The target is the ribonuclease P protein component.

Target sequence: MPAGREGASVFLPDSLRQFRLPRKCLLKKNQDFVTVYRHGRRVHGAGFSIIFLENGRECSRIGISISRKIKGAVVRNRIKRIFRESFRLQRDTYPRGADIVISVRPGFSVDSPARISKAVERVLKEESG

Starting antibody Fv, numbered sequentially along each chain: VH: QITLKESGPTLVKPTQTLTLTCTFSGFSLSTSGGEMSWIRQPPGKALEWLASIWGSGWKFYNPSLKSRLTVTKDTSKNQVVLTMTNMDPVDTATYYCARRDLSGLAYWGQGTLVTVSS VL: DIQMTQSPSSLSTSVGDRVTITCRASQDIDDLLAWYQQKPGKAPKLLIYDASSLQSGVASRFSGSGSGTDFTFTISSLQPEDVATYFCQQIYSSATTFGQGTKLEIK

Folding the sequences together gives this model.
Amino acid sequence: MPAGREGASVFLPDSLRQFRLPRKCLLKKNQDFVTVYRHGRRVHGAGFSIIFLENGRECSRIGISISRKIKGAVVRNRIKRIFRESFRLQRDTYPRGADIVISVRPGFSVDSPARISKAVERVLKEESG
Amino acid sequence: QITLKESGPTLVKPTQTLTLTCTFSGFSLSTSGGEMSWIRQPPGKALEWLASIWGSGWKFYNPSLKSRLTVTKDTSKNQVVLTMTNMDPVDTATYYCARRDLSGLAYWGQGTLVTVSS
Amino acid sequence: DIQMTQSPSSLSTSVGDRVTITCRASQDIDDLLAWYQQKPGKAPKLLIYDASSLQSGVASRFSGSGSGTDFTFTISSLQPEDVATYFCQQIYSSATTFGQGTKLEIK
């Protein structure tokens, strides 16, 4: 697929637009990451953790924190993309009104959005209101 | 000043349902949110976490006891309520209400001893 | 679930002595561990969170260290009012668990 093909991105079907991840649903500020990490509720999967804290907003926000022991911009960007795609596509399984931090550790080996979506769903199946 | 106080029966017969109320002051769950927890301690034994509830209504249960537990809140009365079904003598314990601050349970009620016997 | 094992189960020592209590987790819990003091008939009191951070209003003779699976709680110079049972707690998992406790007495 040629990179930078302008016409294709302009005409996305309506059915695909619902899967976009608006910037208001991204956790951006470092202090917000720290707040969630220290005060949030934690569930653990293989090589990653999901930490979430009530935020009082209409939408949940996601941020990805990757261990500095995981080297390489390509690898780190792929990990971020995989989790953002999982959140975007599995939005309804995540706690609503929560700030969510994905903490990725050494030993994380999942390399497809479909596999990480199943792993995320499994760790989030706790009863919630 | 944050205060928590547990109330409910002190003697329960086997198979009965226990209902405990935590009444708190010094904060509002509807305004401040936050996490309220129920923890028990059998005499001479370790503390055991039972259930937690957020100001938003999200609930969390100890997996080994989940089928017996219900936690609810009444934010207008500043109360959190625990219900535990099918009580047994091994459930005899002091039951505590607690509120999380940062990474620890910084605020505790005085606890209430619940004895389960015939 | 994550088991927390404390050592020793009881300890008798003298005022002014250094006290060391250990807590071992059955798996790596990062630094997500708290220490509590509980006196007879009272609720636990939070002393230390995040393994080494002193809770506001807690005396500086109390300290904690460790990460991973092995954690240490220290009283640098035992005072008479420190007679209590001490517990660790892991919060690494949503299903938080506590150590069985260490009863501290003065000779």

All structures and outcomes below are computed predictions, and none has been checked by experiment.

The first design carries heavy-chain Ser52Gln, in CDR-H2, where the serine hydrogen-bonds to target Arg41. The result is a large predicted loss, and the starting sequence remains the baseline. The variant cannot be placed on the target with confidence. A likely reason is that the space beside Arg41 suits a short hydroxyl side chain and has no room for a longer one.

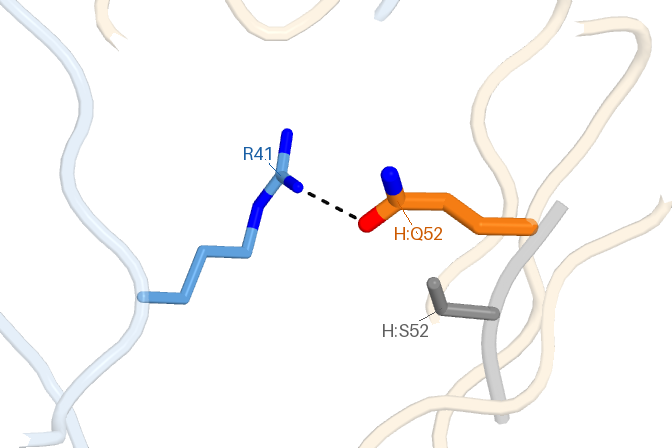
Heavy-chain Ser52Gln beside target Arg41, with the old side chain in gray, the new one in orange and the target in blue. Here and below, any dashes link polar atoms that lie close in one sampled model; the description keeps to bonds found in a majority of the models.

Light-chain Asp50Arg reverses the charge of a CDR-L2 residue that forms a salt bridge with target Arg38. Computed binding goes up, and this design becomes the baseline. The new arginine only grazes Arg38, and light-chain Asp31 loses its own salt bridge to that residue. Elsewhere, heavy-chain Lys66 gains a hydrogen bond to the backbone of target Lys125. The local contacts do not explain the gain, which may reflect a shift in how the whole Fv sits.

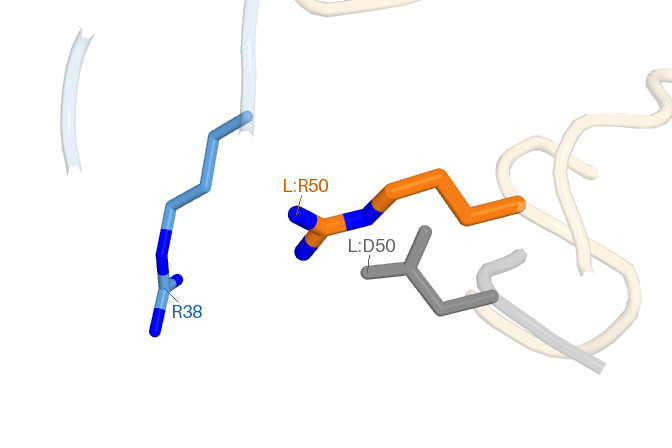
Light-chain Asp50Arg next to target Arg38.

Heavy-chain Phe60Tyr adds a hydroxyl to a CDR-H2 ring that rests against target Arg41 and Phe52. The substitution is predicted to destabilize the complex severely and is dropped. No reliable binding arrangement emerges. The ring probably occupies a snug site where a polar group is hard to accommodate.

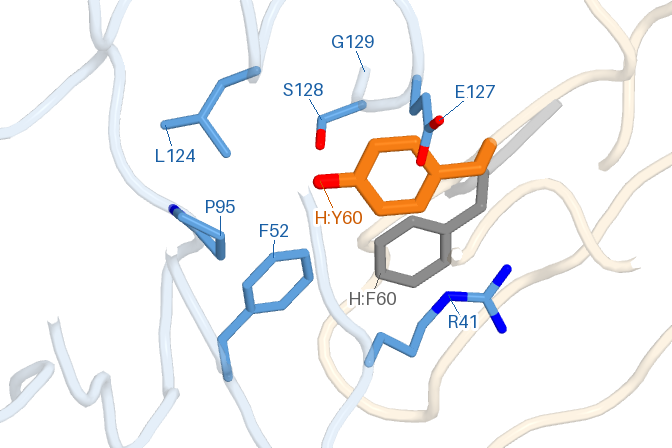
Heavy-chain Phe60Tyr laid onto the earlier design's pose, among target residues including Arg41, Phe52, Pro95 and Ser128.

The next design combines heavy-chain Ser32Gly + Trp54Met. Ser32, in CDR-H1, has no persistent target contact, while Trp54, in CDR-H2, lies across target Phe52, Leu53, Glu54 and Ala98. The pair is inferior by the score, and neither substitution is kept. Gly32 makes a backbone hydrogen bond to target Glu54, but Met54 reaches only Phe52 and Glu54, and light-chain Ser94 loses a hydrogen bond to target Arg41. Giving up the broad indole surface is a plausible cause, though the two substitutions are not tested apart.

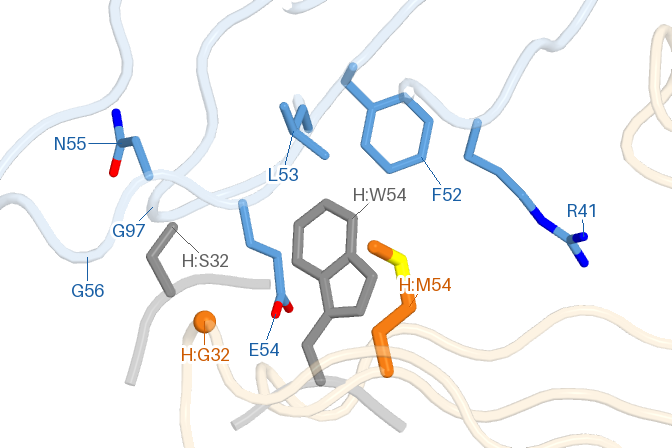
Heavy-chain Ser32Gly + Trp54Met, with target residues including Arg41, Phe52, Leu53 and Glu54.

Heavy-chain Thr31Asn changes a CDR-H1 residue that has no lasting contact with the target. Computed binding goes down sharply, so the threonine stays. Asn31 finds no partner either, but heavy-chain Trp58 comes away from target Ser128 and Gly129, and heavy-chain Lys59 loses its backbone hydrogen bond with Gly129. The effect seems indirect: the branched threonine may support a loop shape that keeps neighboring CDR-H2 against the target's C-terminal tail.

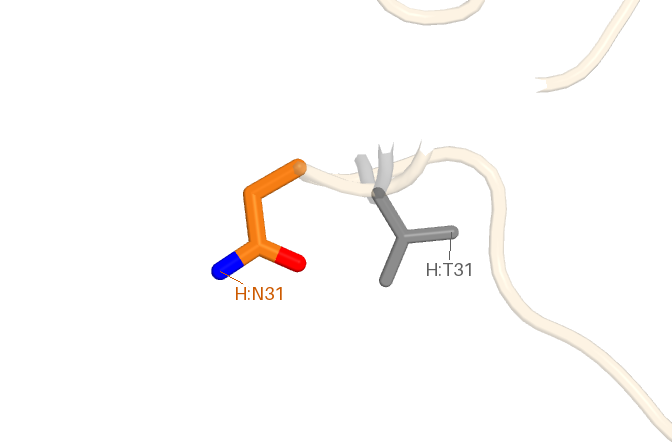
Heavy-chain Thr31Asn, with the old binder laid onto the new pose and no target residue near enough to draw.

In heavy-chain Tyr61Val, the residue being replaced shares a backbone-to-backbone hydrogen bond with target Glu127. This design is a predicted loss and is set aside. Val61 holds no steady contact, and the bond from heavy-chain Lys66 to the backbone of target Lys125 also disappears. Valine has the same backbone groups as tyrosine, so the side chain presumably matters by positioning this stretch of CDR-H2.

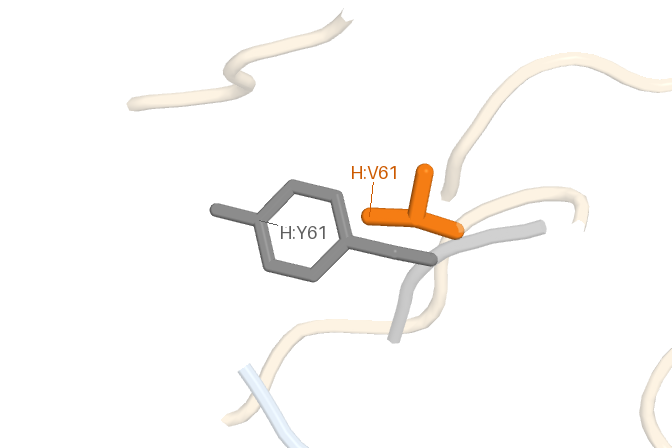
Heavy-chain Tyr61Val, with no target residue within drawing range.

Heavy-chain Ser103Thr + light-chain Thr96Trp alters both CDR3 loops. Ser103 hydrogen-bonds to the backbone of target Arg38, whereas Thr96 has no regular partner on the target. Together the substitutions are predicted to stabilize the complex, and both enter the baseline. Thr103 gives up the bond to Arg38, Trp96 settles against target Arg41, and light-chain Ser94 loses a hydrogen bond to that arginine. An aromatic ring is a good partner for arginine's flat, positive end, which could outweigh the lost bonds, but this design cannot assign the credit to either substitution.

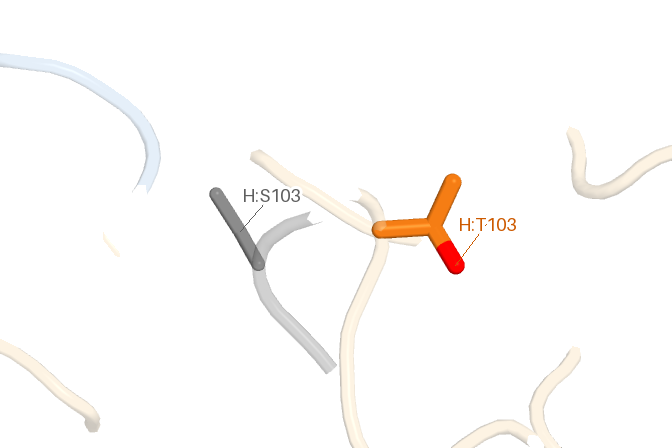
Heavy-chain Ser103Thr, with the old binder laid onto the new pose and no target residue close enough to show.

Light-chain Leu32Val shortens a CDR-L1 side chain that leans on target Arg42. By the score it is inferior to the baseline, which keeps leucine. Valine hardly reaches Arg42, suggesting that leucine's extra length is useful for spanning the gap to the target.

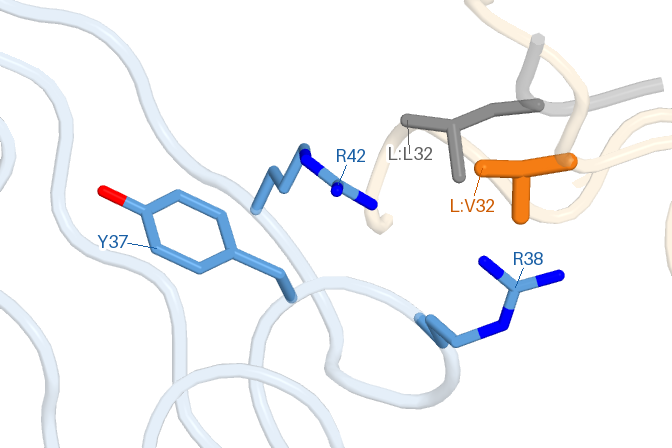
Light-chain Leu32Val with target Tyr37, Arg38 and Arg42.

Heavy-chain Thr103Ser + light-chain Trp96Gln revisits the CDR3 pair, in which Thr103 makes no consistent contact and Trp96 lies against target Arg41. A large predicted loss follows, and the baseline is unchanged. Ser103 recovers its bond to the backbone of target Arg38, but Gln96 only brushes Arg41. Heavy-chain Arg100 loses its bond to the backbone of target His39, and heavy-chain Trp58 loses contacts with target Ser128 and Gly129. Since earlier baselines tolerate Ser103, replacing the tryptophan is the likelier cause, although it is not isolated here.

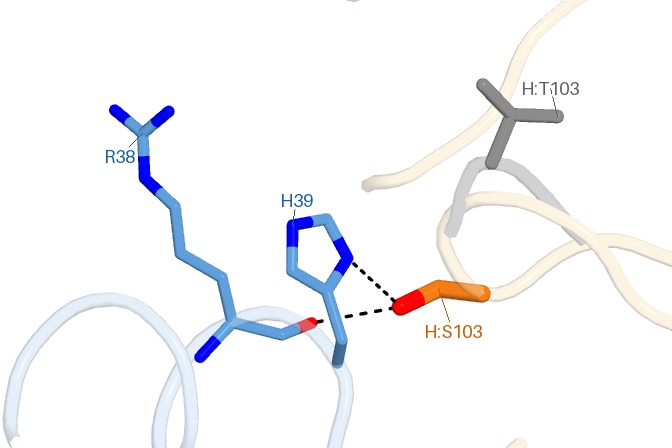
Heavy-chain Thr103Ser near target Arg38 and His39, with the old binder laid onto the new pose.

Another design pairs heavy-chain Phe60Asp + Leu102Ile. Phe60 now touches target Arg41, Phe52 and Ser128, and Leu102, in CDR-H3, meets target His39 through packing and a backbone hydrogen bond. Computed binding drops steeply, and both substitutions are discarded. The modelled complex is too uncertain for new contacts to be read. Aspartate removes the ring and puts a charge in its place, so the result agrees with Phe60Tyr in suggesting a need for a nonpolar ring, though Ile102 may contribute too.

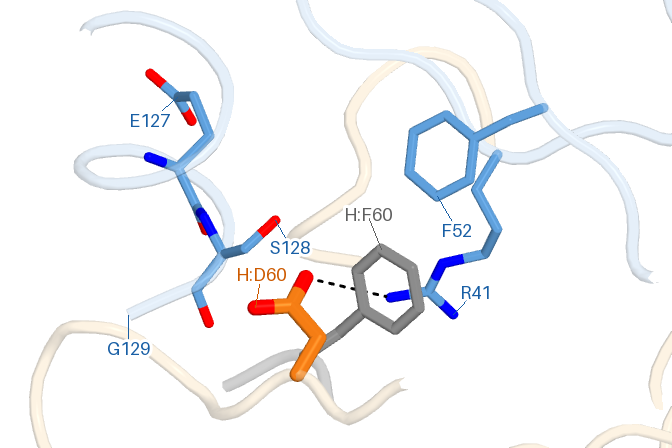
Heavy-chain Phe60Asp among target Arg41, Phe52, Glu127, Ser128 and Gly129.

Heavy-chain Ser52Arg returns to the serine that hydrogen-bonds to target Arg41. The design is far inferior by the score and goes no further. As with glutamine, there is no trustworthy placement on the target. Both replacements are much longer than serine, which points to crowding, and arginine would also bring a positive charge up to Arg41.

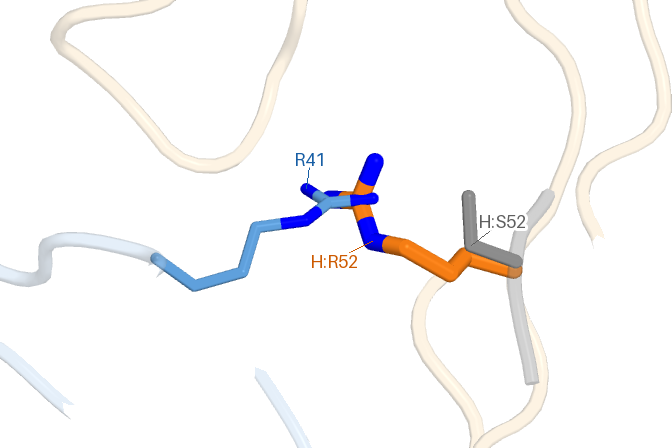
Heavy-chain Ser52Arg laid onto the earlier design's pose, beside target Arg41.

Heavy-chain Gly55Arg adds a side chain to a CDR-H2 residue whose backbone hydrogen-bonds to target Glu54. Computed binding is essentially unchanged, and the baseline keeps glycine. Arg55 makes the same backbone bond but no salt bridge with the glutamate, so its side chain probably points into solvent.

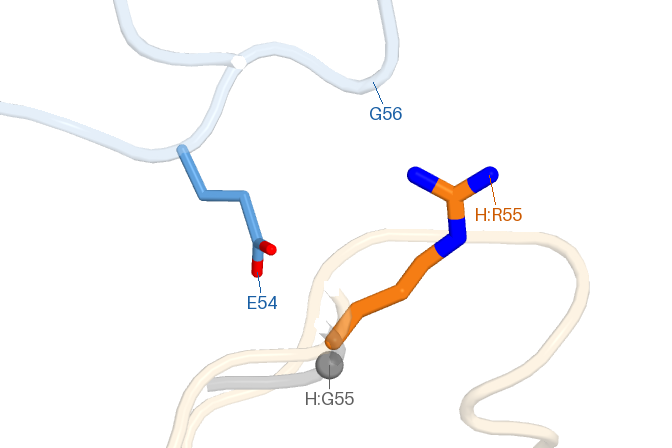
Heavy-chain Gly55Arg with target Glu54 and Gly56.

Light-chain Trp96Glu puts an acid in place of the ring that rests on target Arg41. It is predicted to destabilize the complex, and tryptophan is retained. Glu96 does form a salt bridge with Arg41, and light-chain Ser94 regains a hydrogen bond to that residue while losing one to target Glu127. Heavy-chain Arg100 loses its bond to the backbone of target His39, as it does in the Gln96 design. The indole's bulk and flat face appear to be worth more here than a complementary charge, perhaps because they also brace CDR-H3.

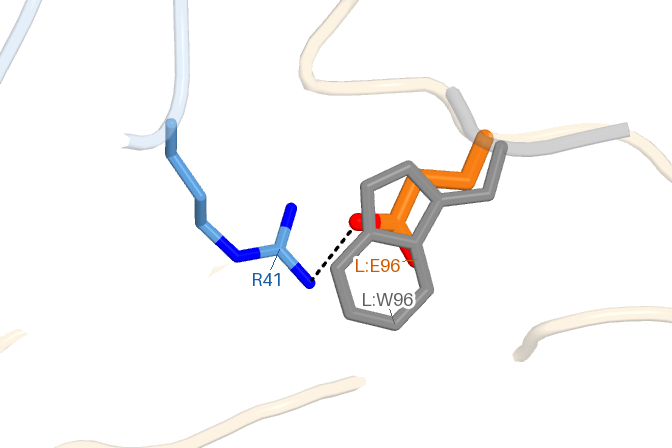
Light-chain Trp96Glu next to target Arg41.

Heavy-chain Glu35Gln + light-chain Tyr92Leu changes two contact residues. Glu35, in CDR-H1, forms a salt bridge with target Arg41, and Tyr92, in CDR-L3, sits against target His44 and bonds to it through the backbone. The predicted loss is large, so neither is carried forward. The design has no dependable docked structure. Neutralizing the charged partner of Arg41 is a reasonable suspect, but its effect cannot be separated from that of removing the tyrosine.

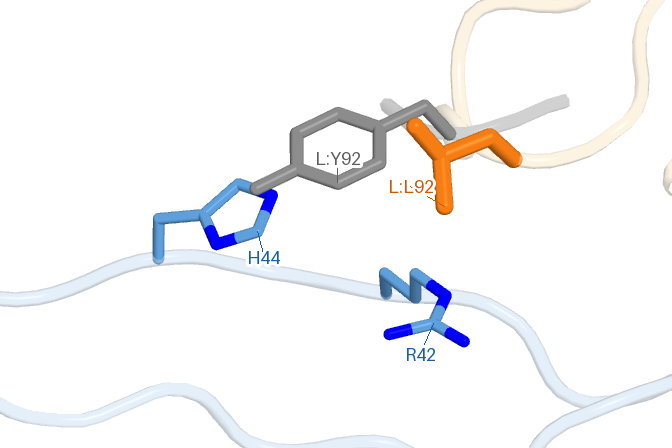
Light-chain Tyr92Leu with target Arg42 and His44.

Light-chain Ser93Leu enlarges a CDR-L3 residue that makes only glancing contact with target Arg42 and His44. This design is superior by the score and becomes the baseline. Leu93 fits against both residues. Light-chain Tyr92 moves its packing and backbone hydrogen bond from His44 to Arg42, light-chain Leu32 leaves Arg42, and heavy-chain Lys66 gains contact with target Glu126. The leucine likely covers surface on the arginine's stem and the histidine's ring that serine is too small to bury.

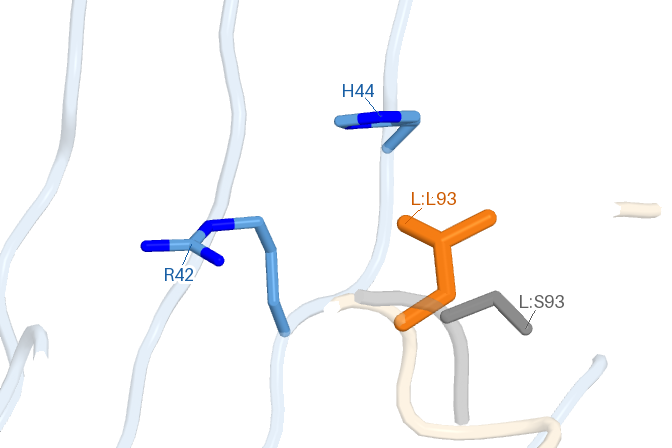
Light-chain Ser93Leu beside target Arg42 and His44.

Light-chain Arg50Asp restores the starting residue where the arginine now lies against target Arg38 despite their like charges. The design scores about level with the baseline, so Arg50 stays. Asp50 and light-chain Asp31 both recover their salt bridges to Arg38. The earlier advantage of arginine thus seems to depend on the rest of the interface, and these salt bridges may be too exposed to water to add much.

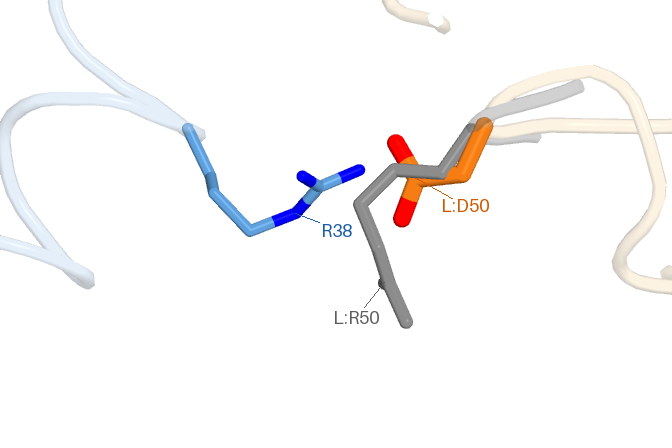
Light-chain Arg50Asp with target Arg38.

Light-chain Ser53Thr adds a methyl group to a CDR-L2 residue with no sustained target contact. There is no clear predicted gain or loss, and serine is kept. Threonine does not engage the target either, consistent with a position outside the interface.

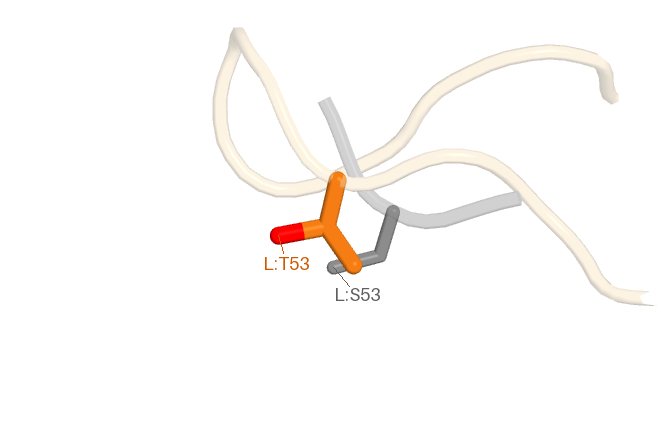
Light-chain Ser53Thr, with no target residue near enough to appear.

The best design overall carries heavy-chain Ser103Thr and light-chain Asp50Arg + Ser93Leu + Thr96Trp. It is far superior to the starting Fv by the score, and its interface is predicted with confidence.

Final sequence: VH: QITLKESGPTLVKPTQTLTLTCTFSGFSLSTSGGEMSWIRQPPGKALEWLASIWGSGWKFYNPSLKSRLTVTKDTSKNQVVLTMTNMDPVDTATYYCARRDLTGLAYWGQGTLVTVSS VL: DIQMTQSPSSLSTSVGDRVTITCRASQDIDDLLAWYQQKPGKAPKLLIYRASSLQSGVASRFSGSGSGTDFTFTISSLQPEDVATYFCQQIYLSAWTFGQGTKLEIK

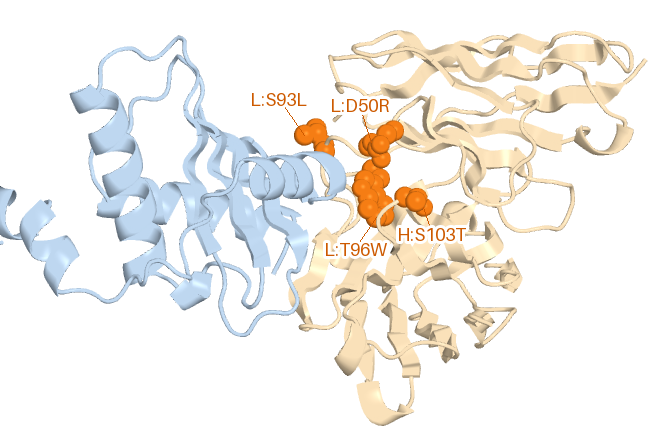
The whole final complex, with the target in pale blue, the binder in pale orange and the side chains that differ from the start as orange spheres.

The predictions favor a binder that surrounds target Arg41 with an acid at heavy-chain 35, a small hydrogen-bonding serine at heavy-chain 52, a phenylalanine at heavy-chain 60 and a tryptophan at light-chain 96. Beside this core, they favor a leucine at light-chain 93 over target Arg42 and His44, and leucine rather than valine at light-chain 32. Broad aromatic side chains carry the other side of the interface, with heavy-chain Trp54 on the target strand from Phe52 to Glu54 and heavy-chain Trp58 on target Tyr94, Pro95 and the C-terminal tail. The backbones of heavy-chain Lys59 and Tyr61 also hold that end of the target. The case for heavy-chain Glu35 and Trp54 rests on their contacts and on paired substitutions, so it is less direct.

The predictions argue against long side chains at heavy-chain 52, polar groups at heavy-chain 60, and trading the ring at light-chain 96 for a polar residue, even one that makes a salt bridge. They also favor keeping heavy-chain Thr31 and Tyr61, which may shape the binding loops. Heavy-chain 55, light-chain 53 and, in the final setting, light-chain 50 tolerate the substitutions tried. Although this face of the target is rich in arginine, the acids introduced opposite it bring no predicted gain, and close packing against those arginines appears the more productive approach.